Reshaping a nanobody against a CsbD-like protein

The starting design is a nanobody (VHH) that lies across the helices and loops of its target, a CsbD-like domain-containing protein from Bacteroidota. Every structure and every verdict on binding here comes from computation, not experiment.

The target, possibly one domain of the full protein: MDANNNGIDDATELRARGNWNEIKGQTKQKWSNLTDDDLHYEEGKQDEWYGRLQQKTGETIDDIKHWFQRTF

The starting nanobody: QVQLQESGGGLVQAGGSLRLSCAASGFTVSDYNMGWYRQAPGKEREFVAWILFPGIIIYADSVKGRFTISRDNAKNTVYLQMNSLKPEDTAVYYCARISNVEDPRVAYWGQGTQVTVSS

Computed backbone of the complex, before any changes:
Amino acid sequence: MDANNNGIDDATELRARGNWNEIKGQTKQKWSNLTDDDLHYEEGKQDEWYGRLQQKTGETIDDIKHWFQRTF
Amino acid sequence: QVQLQESGGGLVQAGGSLRLSCAASGFTVSDYNMGWYRQAPGKEREFVAWILFPGIIIYADSVKGRFTISRDNAKNTVYLQMNSLKPEDTAVYYCARISNVEDPRVAYWGQGTQVTVSS
Repeated sequence: MDANNNGIDDATELRARGNWNEIKGQTKQKWSNLTDDDLHYEEGKQDEWYGRLQQKTGETIDDIKHWFQRTF
Repeated sequence: QVQLQESGGGLVQAGGSLRLSCAASGFTVSDYNMGWYRQAPGKEREFVAWILFPGIIIYADSVKGRFTISRDNAKNTVYLQMNSLKPEDTAVYYCARISNVEDPRVAYWGQGTQVTVSS
């Protein structure tokens, strides 16, 4: 089995990726005009990420954050 | 200049509780994926809990229901509340900054804090 050199086993990594893929899927169900490129997260760029979603959805950033908190 | 400083470890009786803190400097914890790991003597360092953007929380099966990861953005601090502690929870606990969930790696480790659970 591929030993993760940062101390993460493959099963845990797969759970994290599965959770992220589910989040992206549900987000696109909520706002169907969002693409995978819109949802791509670059670490350290949270404000830009939410700003992009606000621009595309027309929701406020607070409403978007609340939806994520309520849904996940 | 990224630094992670753990605190809150110690000796506790089985069934007891501890809260670990991880004070971060050089970055804003809410912008990054963060986690806790632990290493028992003679064992490999293992995953305990992640708090991932945009609020995903994942626990190792061995701690689910007993441990809670959280963060206080105003204090730039991540916490691990450990309840119902067992002797097998004895380990050095490390705070970690995790890279993107799509290719997760530990980017930075803390210094570690010892937790010892006596029967």

Numbering is sequential along each chain, not by an antibody scheme, and residues belong to the binder unless marked as the target's.

In CDR1, D31 hydrogen-bonds through its backbone to target Y41 and G44, while Y32 rests on target E43 and G44. CDR2 is largely hydrophobic: F53 sits among target Y41, Q46, W49 and Y50, with W50, P54, I56 and I58 also packing against the target. In CDR3, V101 and E102 meet target W20, and E102 forms a salt bridge with target K24. Framework residues reach target I8, T12 and R15. Each step modifies the best design so far, called the template, and is judged against it.

With D103T/A107S, the predicted affinity of the binder for the target rises. In CDR3, D103 holds a negative charge near target E13, whereas neutral T103 makes a backbone hydrogen bond to target R17. A107 has no steady partner, but S107 hydrogen-bonds to target E43. Either relieved repulsion or the new bonds could be responsible, and both substitutions enter the template.

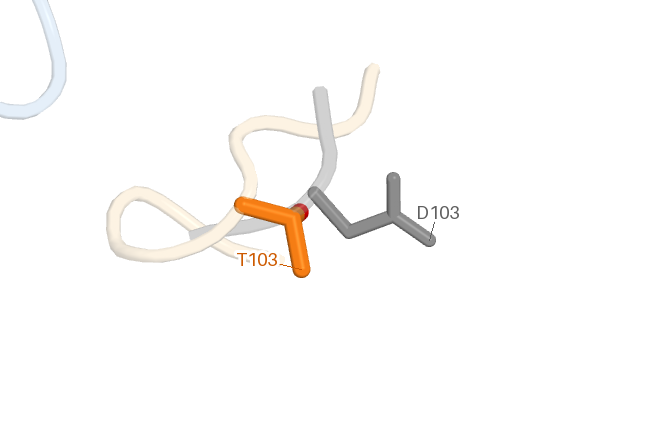
D103T has no target residue near enough to draw; close-ups show old side chains in gray, new ones in orange and target residues in blue. Only one of the repeated predictions is pictured each time, with dashes for its possible hydrogen bonds; a bond that most other predictions lack is treated as absent in the text.

I58G/S99Y seems to diminish modelled affinity sharply. I58 in CDR2 lies against target N19 and I23, and S99 in CDR3 against target E43. The variant cannot be placed reliably, so lost packing from glycine and crowding from tyrosine are only guesses.

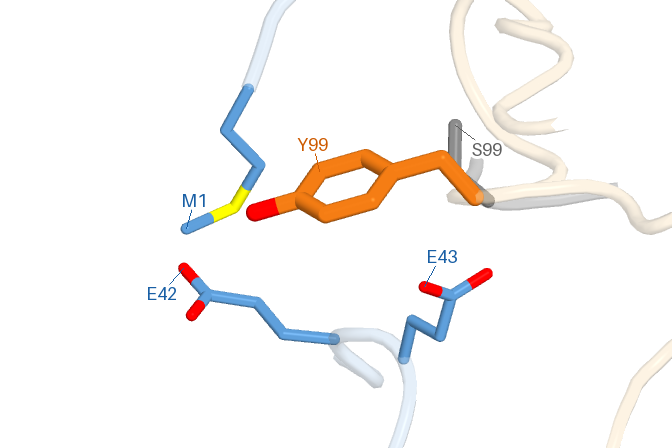
S99Y with target M1, E42 and E43.

In the model, Y32R appears to compromise binding severely. Arginine gains a salt bridge to target E43 but gives up tyrosine's contact with target G44, and neighbouring N33 leaves target Y41. A flat ring may suit this loop better than a flexible, charged chain.

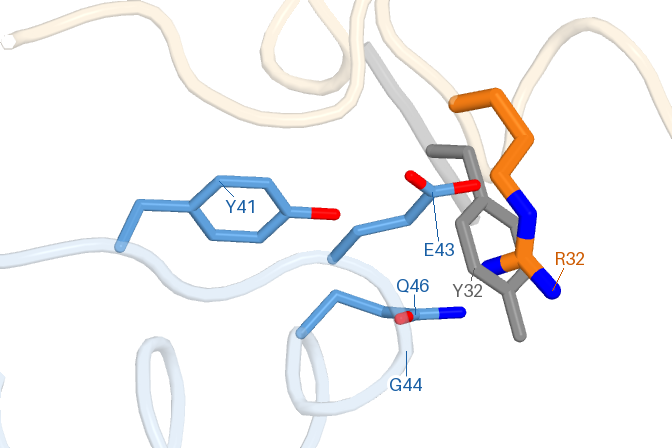
Y32R with target Y41, E43, G44 and Q46.

The W50V variant is expected to bind the target far worse. Tryptophan reaches target A16, while valine finds no steady partner. The binder shifts, and framework E44 and R45 lose contacts around target G7 and I8, suggesting that the large ring helps seat the nanobody.

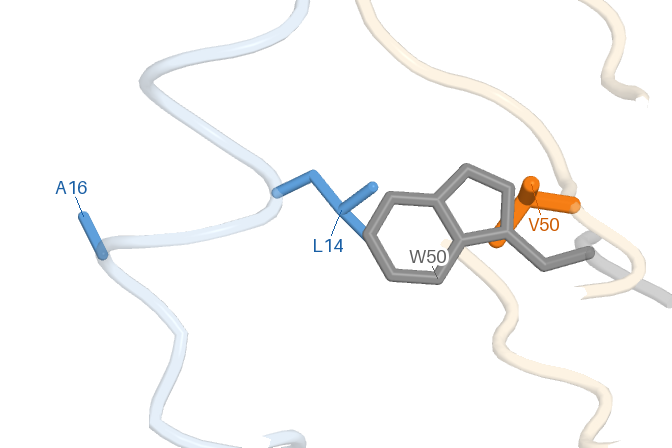
W50V with target L14 and A16.

With G55Y, computed affinity falls. This CDR2 glycine only grazes target Q69, whereas tyrosine hydrogen-bonds to it and leans on target F68. However, the binder moves, gaining CDR2 contacts while N33 and E44 lose theirs. The added bulk may fit only at a cost elsewhere.

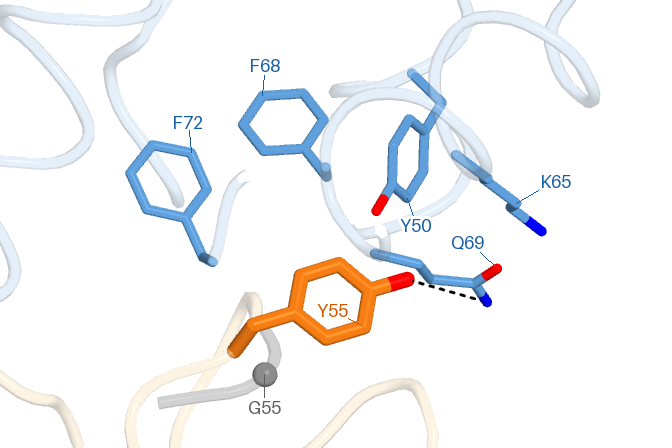
G55Y with target F68, Q69 and F72, the old binder laid onto the new pose.

T103S seems to leave predicted affinity intact. The backbone hydrogen bond to target R17 gives way to glancing contacts with target N4 and R17, so neither that bond nor threonine's methyl group looks essential. The template keeps T103.

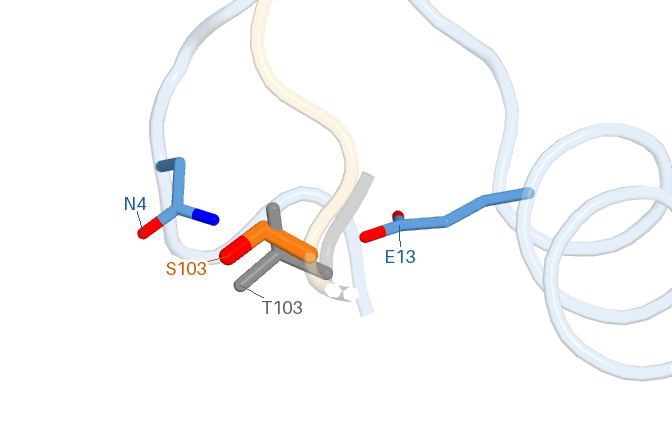
T103S with target N4 and E13.

By the calculation, E102Q appears to compromise binding badly. Glutamine still lies against target W20 and makes hydrogen bonds to target W20 and R17, but the salt bridge to target K24 disappears, as does some framework packing on target I8. Since the two side chains are similar in size, charge is probably what matters.

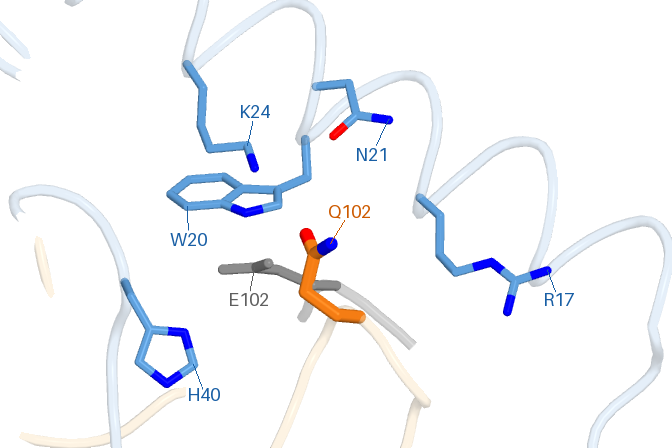
E102Q with target R17, W20 and K24.

The Y32F/F53Y variant binds far worse, by prediction. One hydroxyl leaves the ring beside target E43 and G44, and another appears on the ring within the target's aromatic cluster. No dependable binding arrangement emerges, so contacts cannot say which change does the harm.

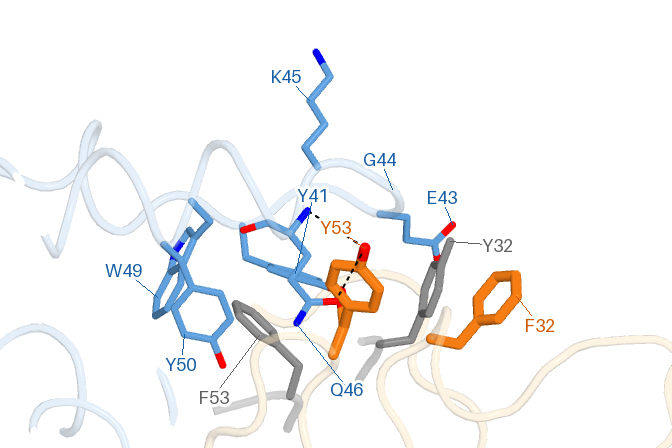
Y32F/F53Y with target Y41, E43, G44, Q46, W49 and Y50.

With D31Q/I58N, modelled affinity falls steeply. Q31 trades the backbone bond to target Y41 for hydrogen bonds to target G44, Q46 and D47. N58 meets target R15 instead of target N19 and I23, and the binder shifts. The extra polar bonds apparently do not make up for the altered fit, though neither substitution can be blamed alone.

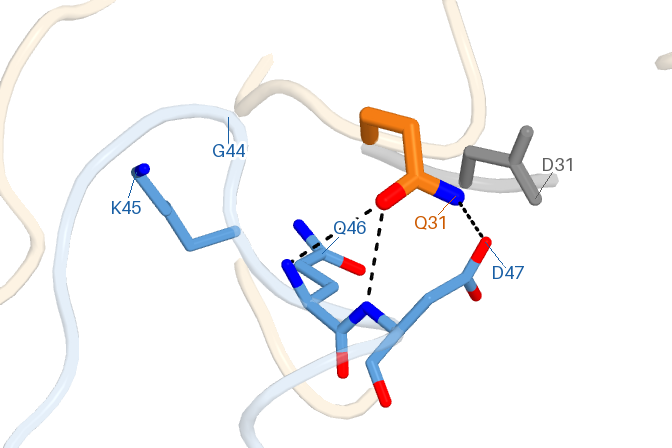
D31Q with target G44, Q46 and D47.

D31N/P104G seems to diminish computed affinity. N31 preserves aspartate's contacts with target Y41 and Q46. In CDR3, proline's packing against target E13 gives way to faint contact with target I8 and A16, and framework Y37 and E44 lose their hold on target I8. Lost charge or a looser loop could each contribute.

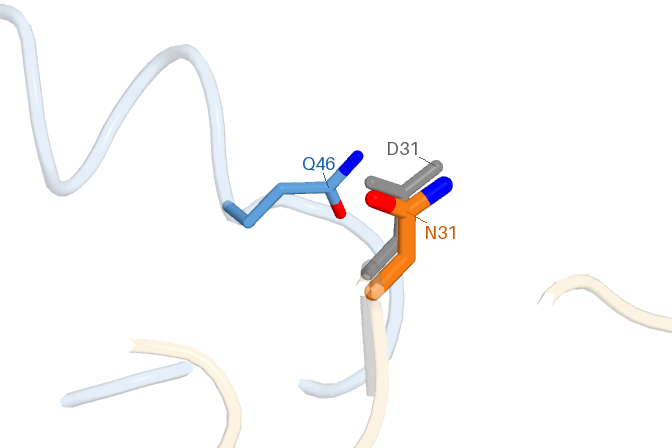
D31N with target Q46.

In the prediction, R97Y/T103Y appears to compromise binding heavily. These CDR3 substitutions remove R97's salt bridge to target E43 and put a bulky ring where T103 meets target R17. Either might be costly, but the variant's placement is too uncertain to tell.

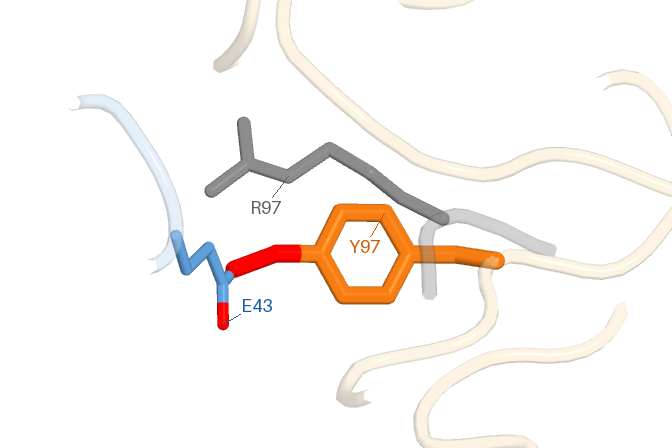
R97Y with target E43.

The F53K variant is predicted to bind far worse. A charged chain replaces the ring nestled among target Y41, Q46, W49 and Y50, and no trustworthy complex results. Burying a charge in that largely aromatic pocket is probably unfavorable.

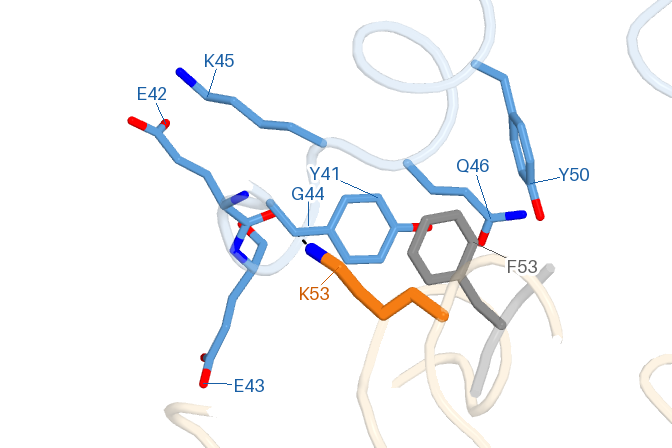
F53K with target Y41, Q46 and Y50.

With P54I, expected affinity rises. Proline touches target W49 and F68; isoleucine keeps both, reaches target Y50 and adds a backbone hydrogen bond to target Q69. Fuller coverage of this hydrophobic patch seems to outweigh I58's lost contact with target I23. I54 joins the template.

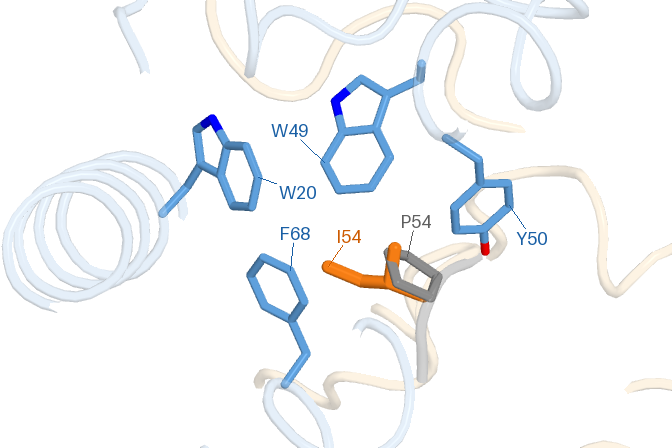
P54I with target W20, W49, Y50 and F68.

F53Y/V106Q seems to diminish predicted affinity greatly. Y53 retains target Q46 and Y50 but loses target Y41 and W49 as the binder shifts. In CDR3, V106 has no steady contact in the template, and Q106 merely brushes target M1 and A3. The pocket may tolerate a hydroxyl poorly, although neither step containing F53Y tests it alone.

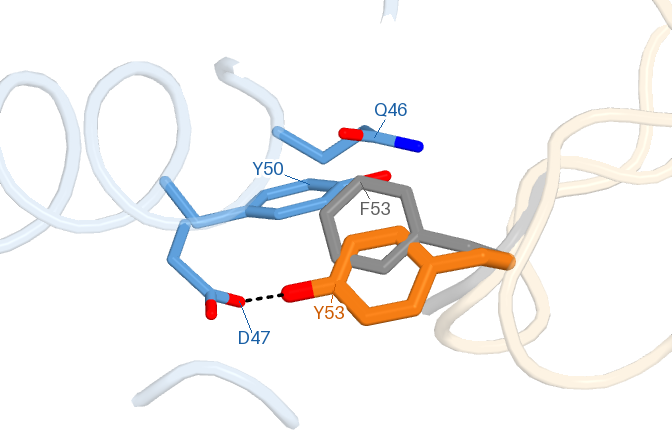
F53Y with target Q46, D47 and Y50, the old binder laid onto the new pose.

In the model, V101L/P104G appears to boost binding. Leucine, like valine, rests on target W20, while glycine gives up proline's packing and only skims target N5, E13 and R17. E102 gains a hydrogen bond to target H40, though Y37 and D61 lose some contacts. CDR3 may settle differently, but P104G also belongs to an earlier losing pair, so glycine cannot be credited alone. Both substitutions are carried forward.

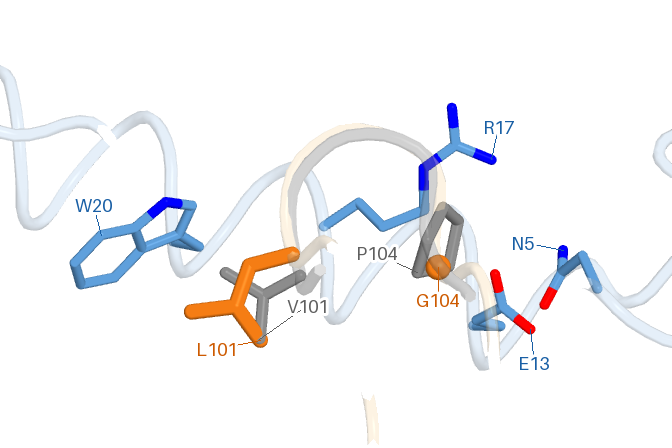
V101L/P104G with target N5, E13, R17 and W20.

The F53V variant is computed to bind far worse. Valine still touches target Y41, Q46 and W49, but packing against target Y50 becomes a backbone hydrogen bond, and D31 loses its bond to target Q46. Hydrophobicity alone seems insufficient without the ring's size and shape.

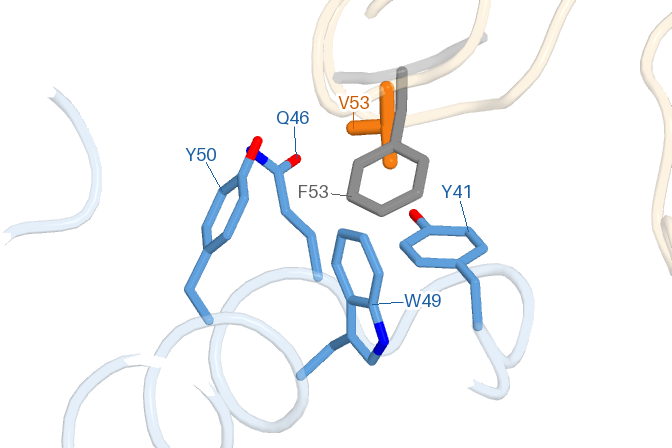
F53V with target Y41, Q46, W49 and Y50.

With I54P, predicted affinity falls. The restored proline touches only target F68, losing target W49, Y50 and Q69. This reversal supports the idea that isoleucine fills the patch better, perhaps helped by a less constrained backbone.

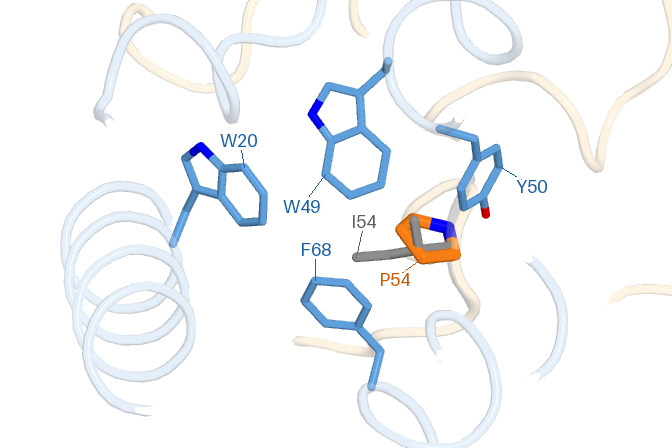
I54P with target W20, W49, Y50 and F68.

N33Y/G104S seems to diminish modelled affinity markedly. Y33 in CDR1 meets target Y41 as asparagine does, and S104 turns glycine's light touches into packing on target E13 and R17, with a hydrogen bond to the former. Meanwhile F47 loses packing on target E13, and R97 on target E43. These mixed changes do not readily explain so large a drop.

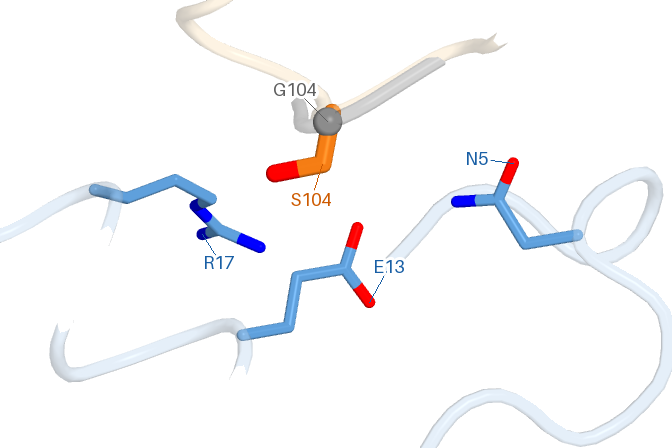
G104S with target N5, E13 and R17.

By the calculation, Y32P/G104R appears to compromise binding severely. P32 abandons target E43 and G44 and scarcely reaches target Y41, while R104 brings a positive charge up against target R17. N33 and F47 also lose contacts. Both missing packing and repulsion plausibly contribute.

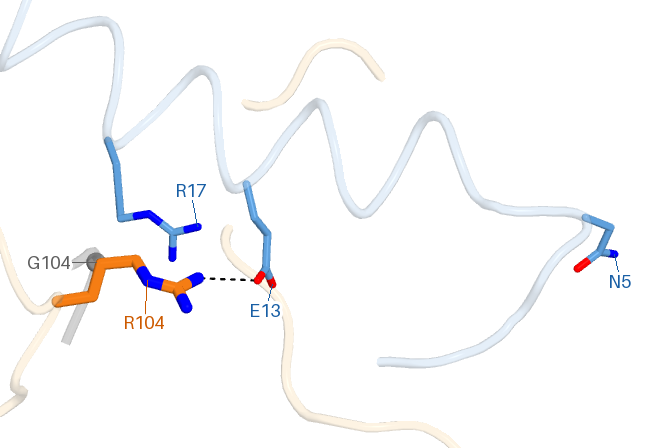
G104R with target N5, E13 and R17.

The best design overall carries P54I/V101L/D103T/P104G/A107S. It is predicted to bind far better than the start, with a confidently modelled interface.

Its sequence: QVQLQESGGGLVQAGGSLRLSCAASGFTVSDYNMGWYRQAPGKEREFVAWILFIGIIIYADSVKGRFTISRDNAKNTVYLQMNSLKPEDTAVYYCARISNLETGRVSYWGQGTQVTVSS

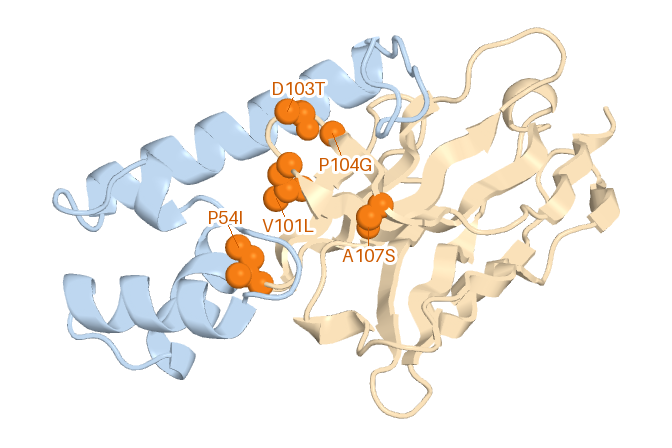
The final complex, with the target pale blue, the binder pale orange and side chains that differ from the start as orange spheres.

For this target, the predictions favor a hydrophobic CDR2: phenylalanine at 53 among target Y41, Q46, W49 and Y50, isoleucine at 54 against target W49, Y50 and F68, and bulky W50 over target A16. Glycine is preferred to tyrosine at 55, and I56 and I58 extend the packing. Around this core, they favor Y32's ring on target E43 and G44, a negative charge at 102 for target K24, and an aliphatic residue at 101 on target W20, with R97 and S107 supplying polar partners for target E43. Small neutral residues suit 103, and glycine suits 104 when paired with L101.

The predictions argue against shrinking W50 or F53, putting a charge at 53, neutralizing E102 and, less certainly, placing like charges beside target E13 or R17. They also give little reward for a new hydrogen bond or salt bridge that comes with a shifted binder or the loss of an anchoring ring.